Substitutions in a minibinder directed at a chlamydial HPr protein

The target was an HPr family phosphocarrier protein from Chlamydiaceae.

Target sequence: MKVTHAFIVQNASGIHVRPASTLVKLFEGQECEVIFTYEGKSVNARSVMSILMLGVPQGGEIFVHLKGKDALHVLQKLQDIFAQGFGEL

Starting minibinder sequence: SRDDDDDLDIDEYERIIREAESYYEKLKRKKRRSGDGDKLDKFIERFREKFEELKRAYERARRRND

Predicted starting complex, target first:
């Protein structure tokens, strides 16, 4: 299963250490490759520092590429957490 | 408030910092070995900046838990 979906970062501080840690924990135990792309740069989203290196601010558009058995489950979780602004709205 | 909620365990910060330290040392060794150009230098500097930000967040979290 292969899915690509775009997300807009809504929270004021953007993807700082707390949202990055939340994302990595969200992927734990999921059979899914997760790649984040921002402004043409792609990283493995299972590493907090890799996510932080993207430097995604509020309003930034992240393309998320999911491949694996759990891709749709992970997509649903991502839709929820991005919509909630990582609890920082 | 987001500012009042330091939301990572100290242990989680320490794990992330250890992984970042290890990777940074590998980058520095690669640079010394290759003497390689602007792209590696810029990446290492960006990494160092983000790593310093992470360390500052960790120190704030430690002070709140003490």
């Amino acid at each position: 299963m292969k899915v690509t979906h775009a997300f807009i970062v809504q929270n004021a501080s953007g993807i700082h250490v707390r949202p990055a840690s939340t994302l990595v924990k969200l992927f734990e135990g999921q059979e899914c490759e997760v790649i984040f792309t921002y402004e043409g740069k792609s990283v493995n989203a299972r590493s907090v520092m890799s996510i932080l290196m993207l430097g995604v601010p509020q309003g930034g558009e992240i393309f998320v590429h999911l491949k694996g058995k759990d891709a749709l489950h992970v997509l649903q979780k991502l839709q929820d957490i991005f919509a909630q602004g990582f609890g920082e709205l | 408030s987001r500012d009042d909620d330091d939301d990572l365990d100290i242990d989680e910060y320490e794990r992330i910092i250890r992984e970042a330290e290890s990777y940074y040392e590998k980058l520095k060794r690669k640079k010394r070995r290759s003497g390689d150009g602007d792209k590696l230098d810029k990446f290492i500097e960006r990494f160092r900046e983000k790593f310093e930000e992470l360390k500052r967040a960790y120190e704030r979290a430690r002070r709140r838990n003490d």

All structures and effects on binding described here were predicted by computation rather than measured.

1. The Leu8Arg + Phe47Leu variant was predicted to bind far less strongly than the starting design, which remained the running best. Binder Leu8, in a loop, had rested on target Val17 and Ser21, while Phe47 in helix 2 had covered target Met49 and Met53. The variant could not be placed reliably, perhaps because a charge and a smaller side chain disturbed two largely nonpolar contacts at once.

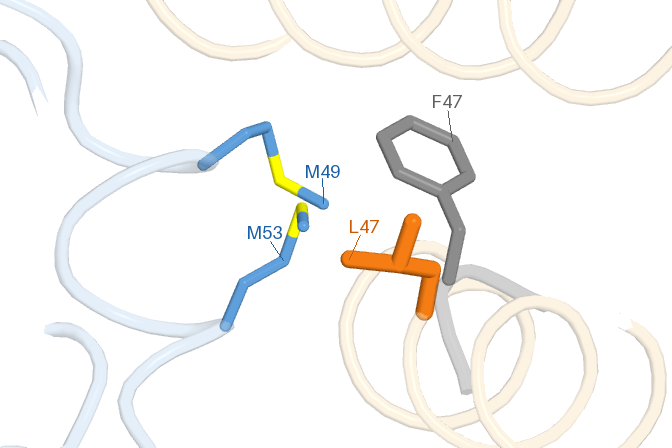
Phe47Leu beside target Met49 and Met53, with the old side chain in gray, the new one in orange and target residues in blue. These views use one predicted model apiece and draw its polar contacts as dashes; only those that persist from model to model count as bonds in the text.

2. Carrying Leu8Tyr + Ala20Val, the design was modelled as a weaker binder than the running best. Ala20 in binder helix 1 had lain against target Met49, and Leu8 against target Val17 and Ser21. Both replacements were bulkier and may have crowded these sites, although no dependable complex emerged to show it.

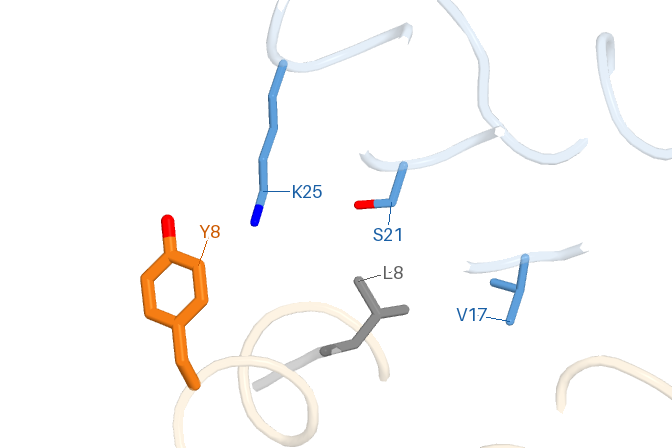
Leu8Tyr superimposed on the earlier pose, near target Val17, Ser21 and Lys25.

3. With Tyr13Lys + Phe47Trp + Phe51Leu, the binder was expected to attach far less firmly. Its Tyr13 had contacted target Val17, its Phe47 had met target Met49 and Met53, and its Phe51 had grazed the first of these methionines. Exchanging three aromatic residues plausibly reshaped the hydrophobic face, but the binding mode became uncertain and no single substitution could be blamed.

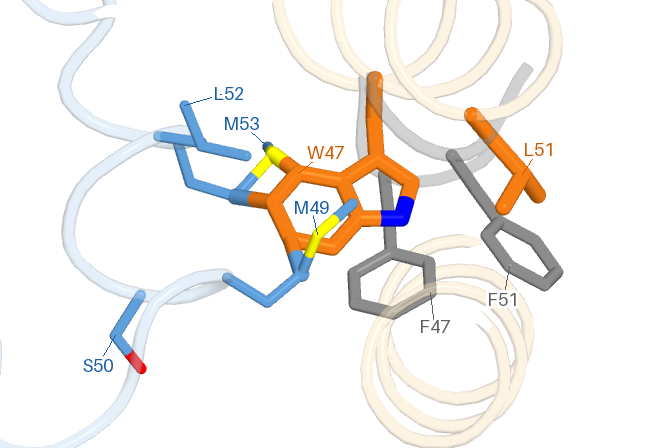
Phe47Trp and Phe51Leu with target Met49, Ser50, Leu52 and Met53.

4. The Arg2Trp + Ala20Glu + Phe51Trp variant was computed to bind much less strongly. Binder Arg2 and Phe51 had only brushed target Ser13 and Met49, respectively, whereas Ala20 had sat directly against that methionine. No convincing arrangement was found. A carboxylate beside the nonpolar methionine was one likely cause, though either tryptophan could have contributed.

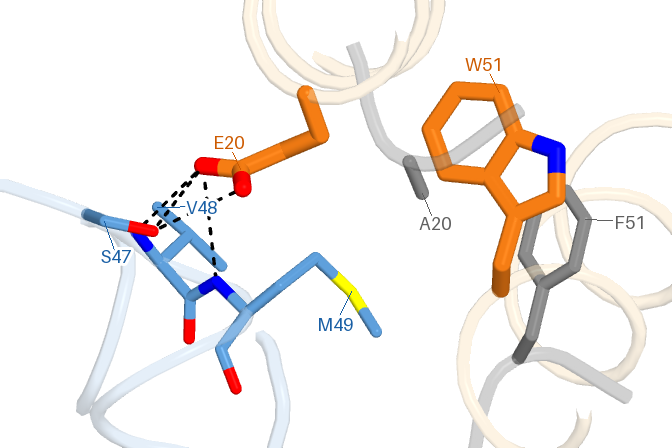
Ala20Glu and Phe51Trp with target Ser47, Val48 and Met49.

5. Carrying Phe43Tyr + Ala57Leu, the design was predicted to be a stronger binder, and it became the running best. In binder helix 2, Tyr43 preserved the ring's contact with target Met53, while Leu57 reached target Val17 from a position where alanine had made no stable contact. The added hydrophobic contact offered the simplest explanation, although the substitutions were not tested separately.

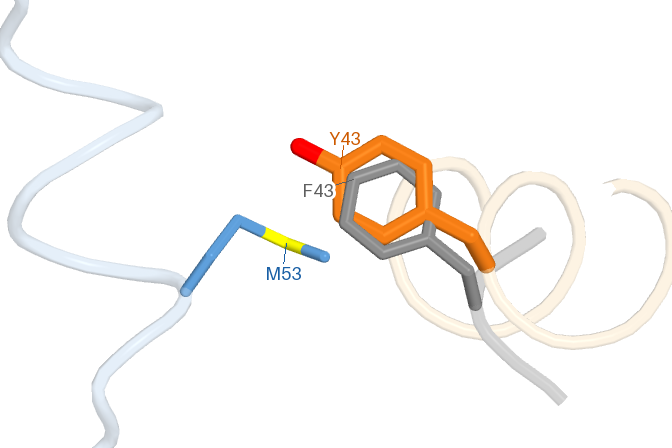
Phe43Tyr beside target Met53.

6. With Asp3Glu + Asp9Pro + Gly35Pro, the binder was expected to attach about as firmly as the running best. All three positions lay in binder loops and made no lasting contact with the target before or after, which probably explained why even prolines were tolerated. The substitutions were not retained.

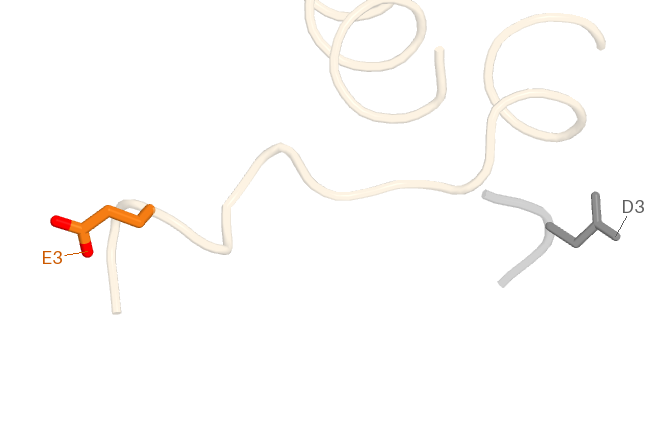
Asp3Glu, with the old binder superimposed on the new pose and no target residue near enough to draw.

7. The Tyr43Phe + Leu54Glu variant was predicted to bind far less strongly. Binder Tyr43 had lain on target Met53, and Leu54 had lightly touched target Val17 and Met49. The variant had no well-defined position on the target. Since the starting design had accommodated Phe43, the likelier cause was the charge introduced beside nonpolar side chains.

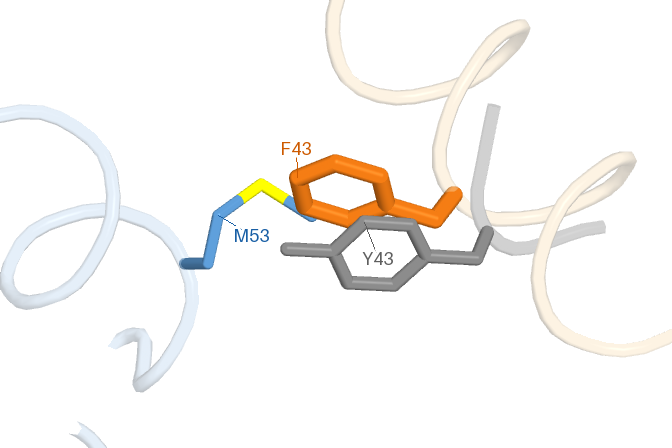
Tyr43Phe superimposed on the earlier pose, beside target Met53.

8. Carrying Ile16Leu + Tyr43Phe, the design was modelled as a weaker binder than the running best. Residue 16 in binder helix 1 still met target Val48, and residue 43 still met target Met53, so the contacts did not explain the decline. The branching of isoleucine or the hydroxyl of tyrosine may have provided a better fit.

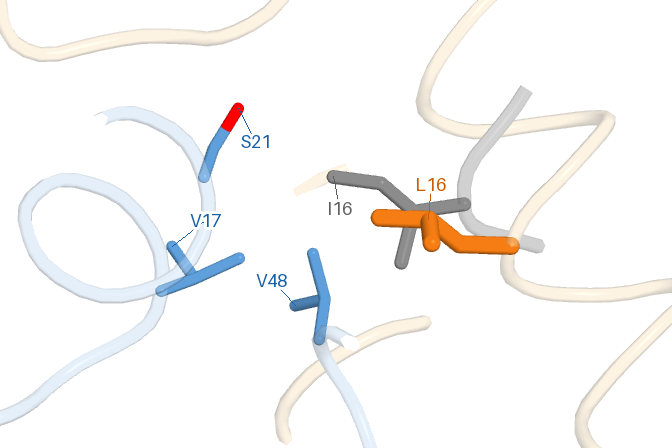
Ile16Leu with target Val17, Ser21 and Val48.

9. With Arg46Leu + Phe47Leu, the binder was expected to attach less firmly. Leu46 still touched target Met53 but lacked the arginine's hydrogen bond to its backbone, and Leu47 kept target Met53 while losing Met49. Elsewhere, binder Glu19 gained a hydrogen bond to target Ser47 and a contact with Met49, and binder Tyr23 reached target Met53 as Tyr43 and Lys50 left it. These gains on helix 1 apparently did not offset the losses on helix 2.

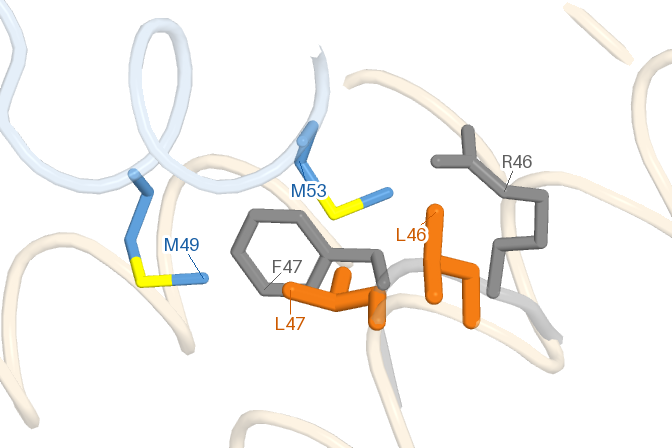
Arg46Leu and Phe47Leu with target Met49 and Met53.

10. The Arg46Lys + Phe51Leu variant was computed to bind more strongly and became the running best. Binder Lys46 gave up the hydrogen bond to the backbone of target Met53 and only skimmed that residue, while Leu51, like the phenylalanine, scarcely reached target Met49. The contacts did not account for the gain. It did suggest that the hydrogen bond was dispensable, and that Phe51Leu alone had not caused the decline in design 3.

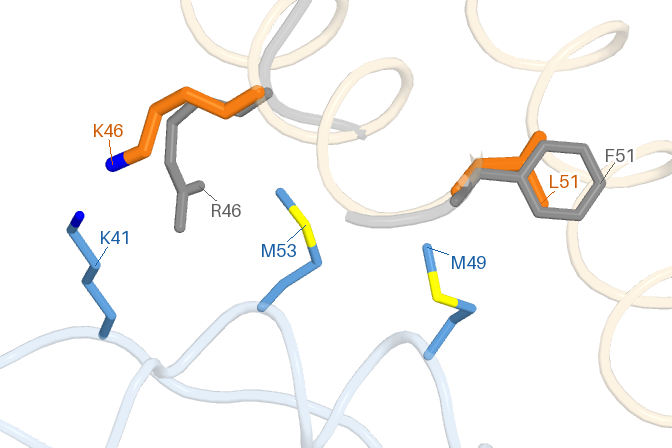
Arg46Lys and Phe51Leu with target Lys41, Met49 and Met53.

11. Carrying Asp4Leu + Asp7Tyr + Lys50Glu, the design was predicted to be a far weaker binder than the running best. In the binder's N-terminal loop, Asp4 had hydrogen-bonded to target His16, and Asp7 had formed a salt bridge with target Arg18, albeit near the like charge of target Glu88. Binder Lys50 had stretched across target Met49, Leu52 and Met53. No reliable complex resulted, possibly because both the polar pairings and the lysine's long aliphatic stem were removed.

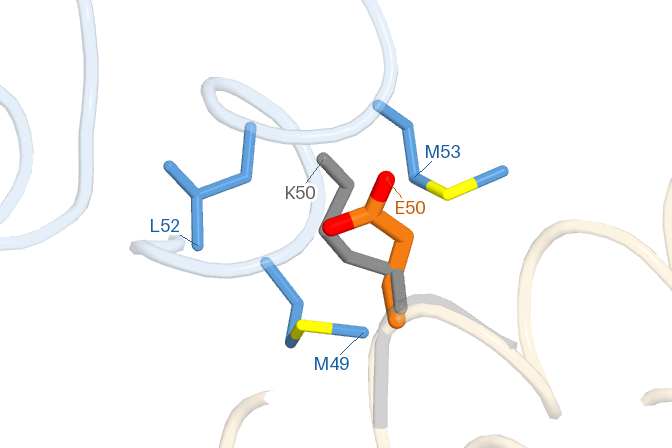
Lys50Glu superimposed on the earlier pose, with target Met49, Leu52 and Met53.

12. With Glu12Asp + Leu54Phe, the binder was expected to attach less firmly. The shorter Asp12 in helix 1 kept the salt bridge to target Lys25 but lost the hydrogen bond to target Ser21. Binder Phe54 added target Met49 and Leu52 to the leucine's contact with Val17. Either the lost bond outweighed this wider coverage or the ring fitted poorly, as far as could be inferred.

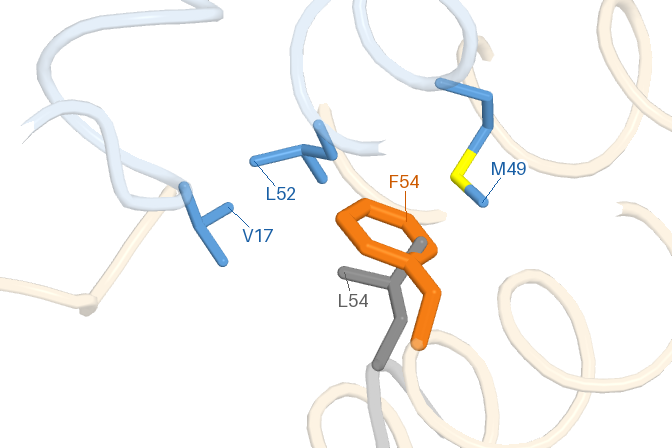
Leu54Phe with target Val17, Met49 and Leu52.

13. The Ile16Val + Phe47Leu variant was predicted to bind less strongly. Binder Val16 remained on target Val48, and Leu47 on target Met49 and Met53. With the partners unchanged, the contacts gave no clear reason, although the smaller side chains may have filled these sites less completely.

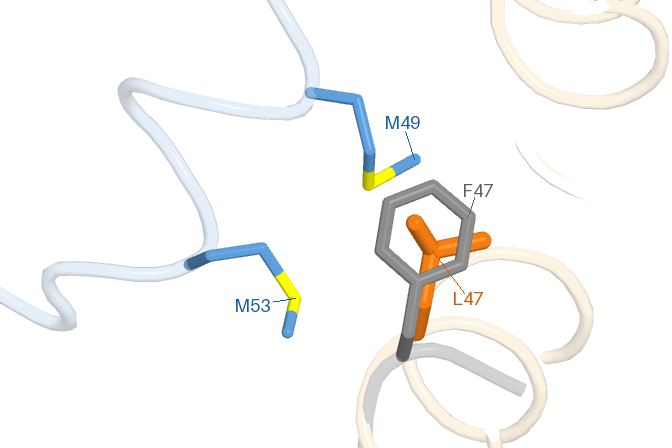
Phe47Leu with target Met49 and Met53.

14. Carrying Ser1Pro + Leu57Arg, the design was modelled as a weaker binder than the running best. Binder residue 1 made no persistent contact in either form. Leu57 had by then only grazed target Val17; Arg57 brushed target His16 and Val17, and binder Tyr13 gained a contact with that valine. A charged group was probably less suitable than leucine at this nonpolar site.

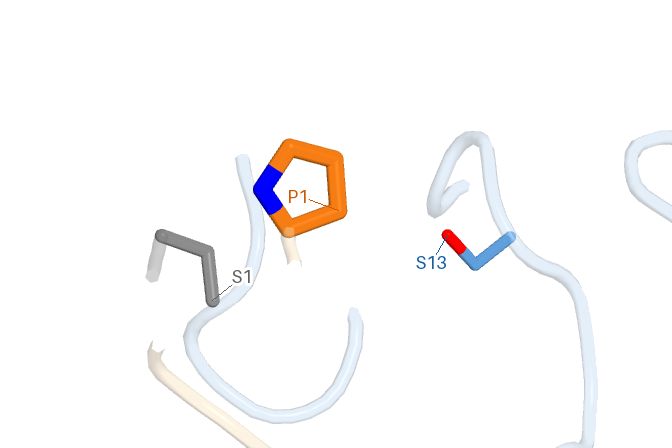
Ser1Pro near target Ser13, with the old binder superimposed on the new pose.

15. With Glu19Gln + Tyr23Glu + Leu54Val, the binder was expected to attach more firmly, and it became the running best. Neither helix 1 position had been in regular contact with the target, but Gln19 now lightly touched target Arg46 and Ser47, and Glu23 formed a hydrogen bond with that loop serine. Binder Val54 exchanged the leucine's contact with target Val17 for marginal ones with Met49 and Leu52. The new hydrogen bond was a plausible source of the gain, though its effect was not isolated.

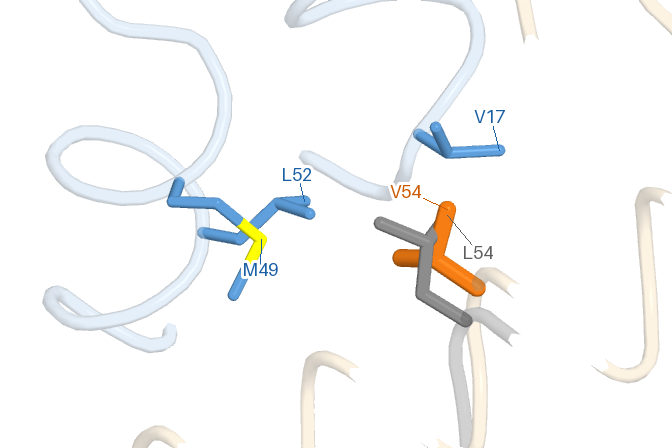
Leu54Val with target Val17, Met49 and Leu52.

16. The Glu23Tyr + Tyr43Lys variant was computed to bind far less strongly. Binder Tyr23 lost the hydrogen bond to target Ser47, and Lys43 hardly reached target Met53, where the ring had rested. Binder Ile16 gained a contact with target Met49, but binder Lys46 came close to the like charge of target Lys41. The two losses, perhaps with this repulsion, probably accounted for the decline.

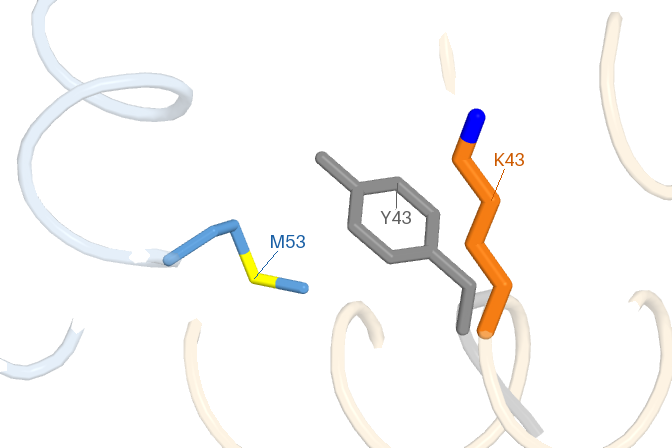
Tyr43Lys beside target Met53.

Design 15 was the best overall. It carried Glu19Gln + Tyr23Glu + Phe43Tyr + Arg46Lys + Phe51Leu + Leu54Val + Ala57Leu and was predicted to bind far more strongly than the starting design, through a confidently modelled interface.

Final sequence: SRDDDDDLDIDEYERIIRQAESEYEKLKRKKRRSGDGDKLDKYIEKFREKLEEVKRLYERARRRND

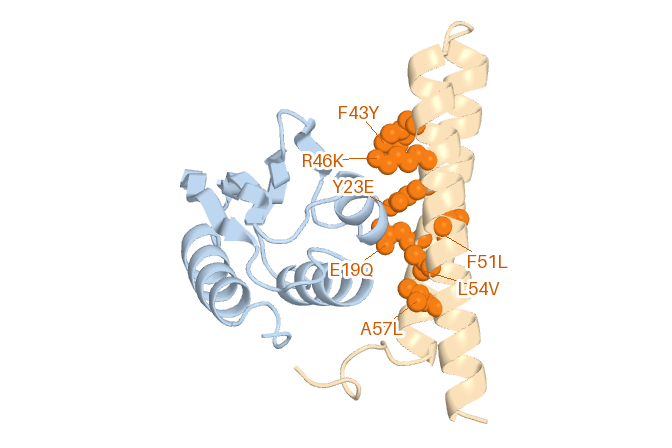
The final complex, with the target in pale blue, the binder in pale orange and side chains that differ from the start as orange spheres.

Overall, the predictions favored a close-fitting hydrophobic face over target Met49, Leu52 and Met53. The binder supplied it through aromatic rings at positions 43 and 47, the long side chain of Lys50 and the small Ala20. Aliphatic binder residues extended this face, with Ile16 on target Val48, Leu57 on target Val17, and Leu8 on target Arg18 and Ser21. Around it, the favored design used glutamates at positions 12 and 23 to hydrogen-bond to target Ser21 and Ser47, and the backbone of its Asp5 to bond to target Arg18.

The predictions disfavored designs that introduced charge at binder positions 8, 13, 20, 43, 54 or 57, enlarged residues 8, 20 or 54, shortened Glu12, or reversed the charge of Lys50 while removing Asp4 and Asp7. Every design that replaced Phe47 or Ile16 also fared worse, even when the replacement was hydrophobic. Because substitutions were always made in combination, these preferences for individual positions remained inferences.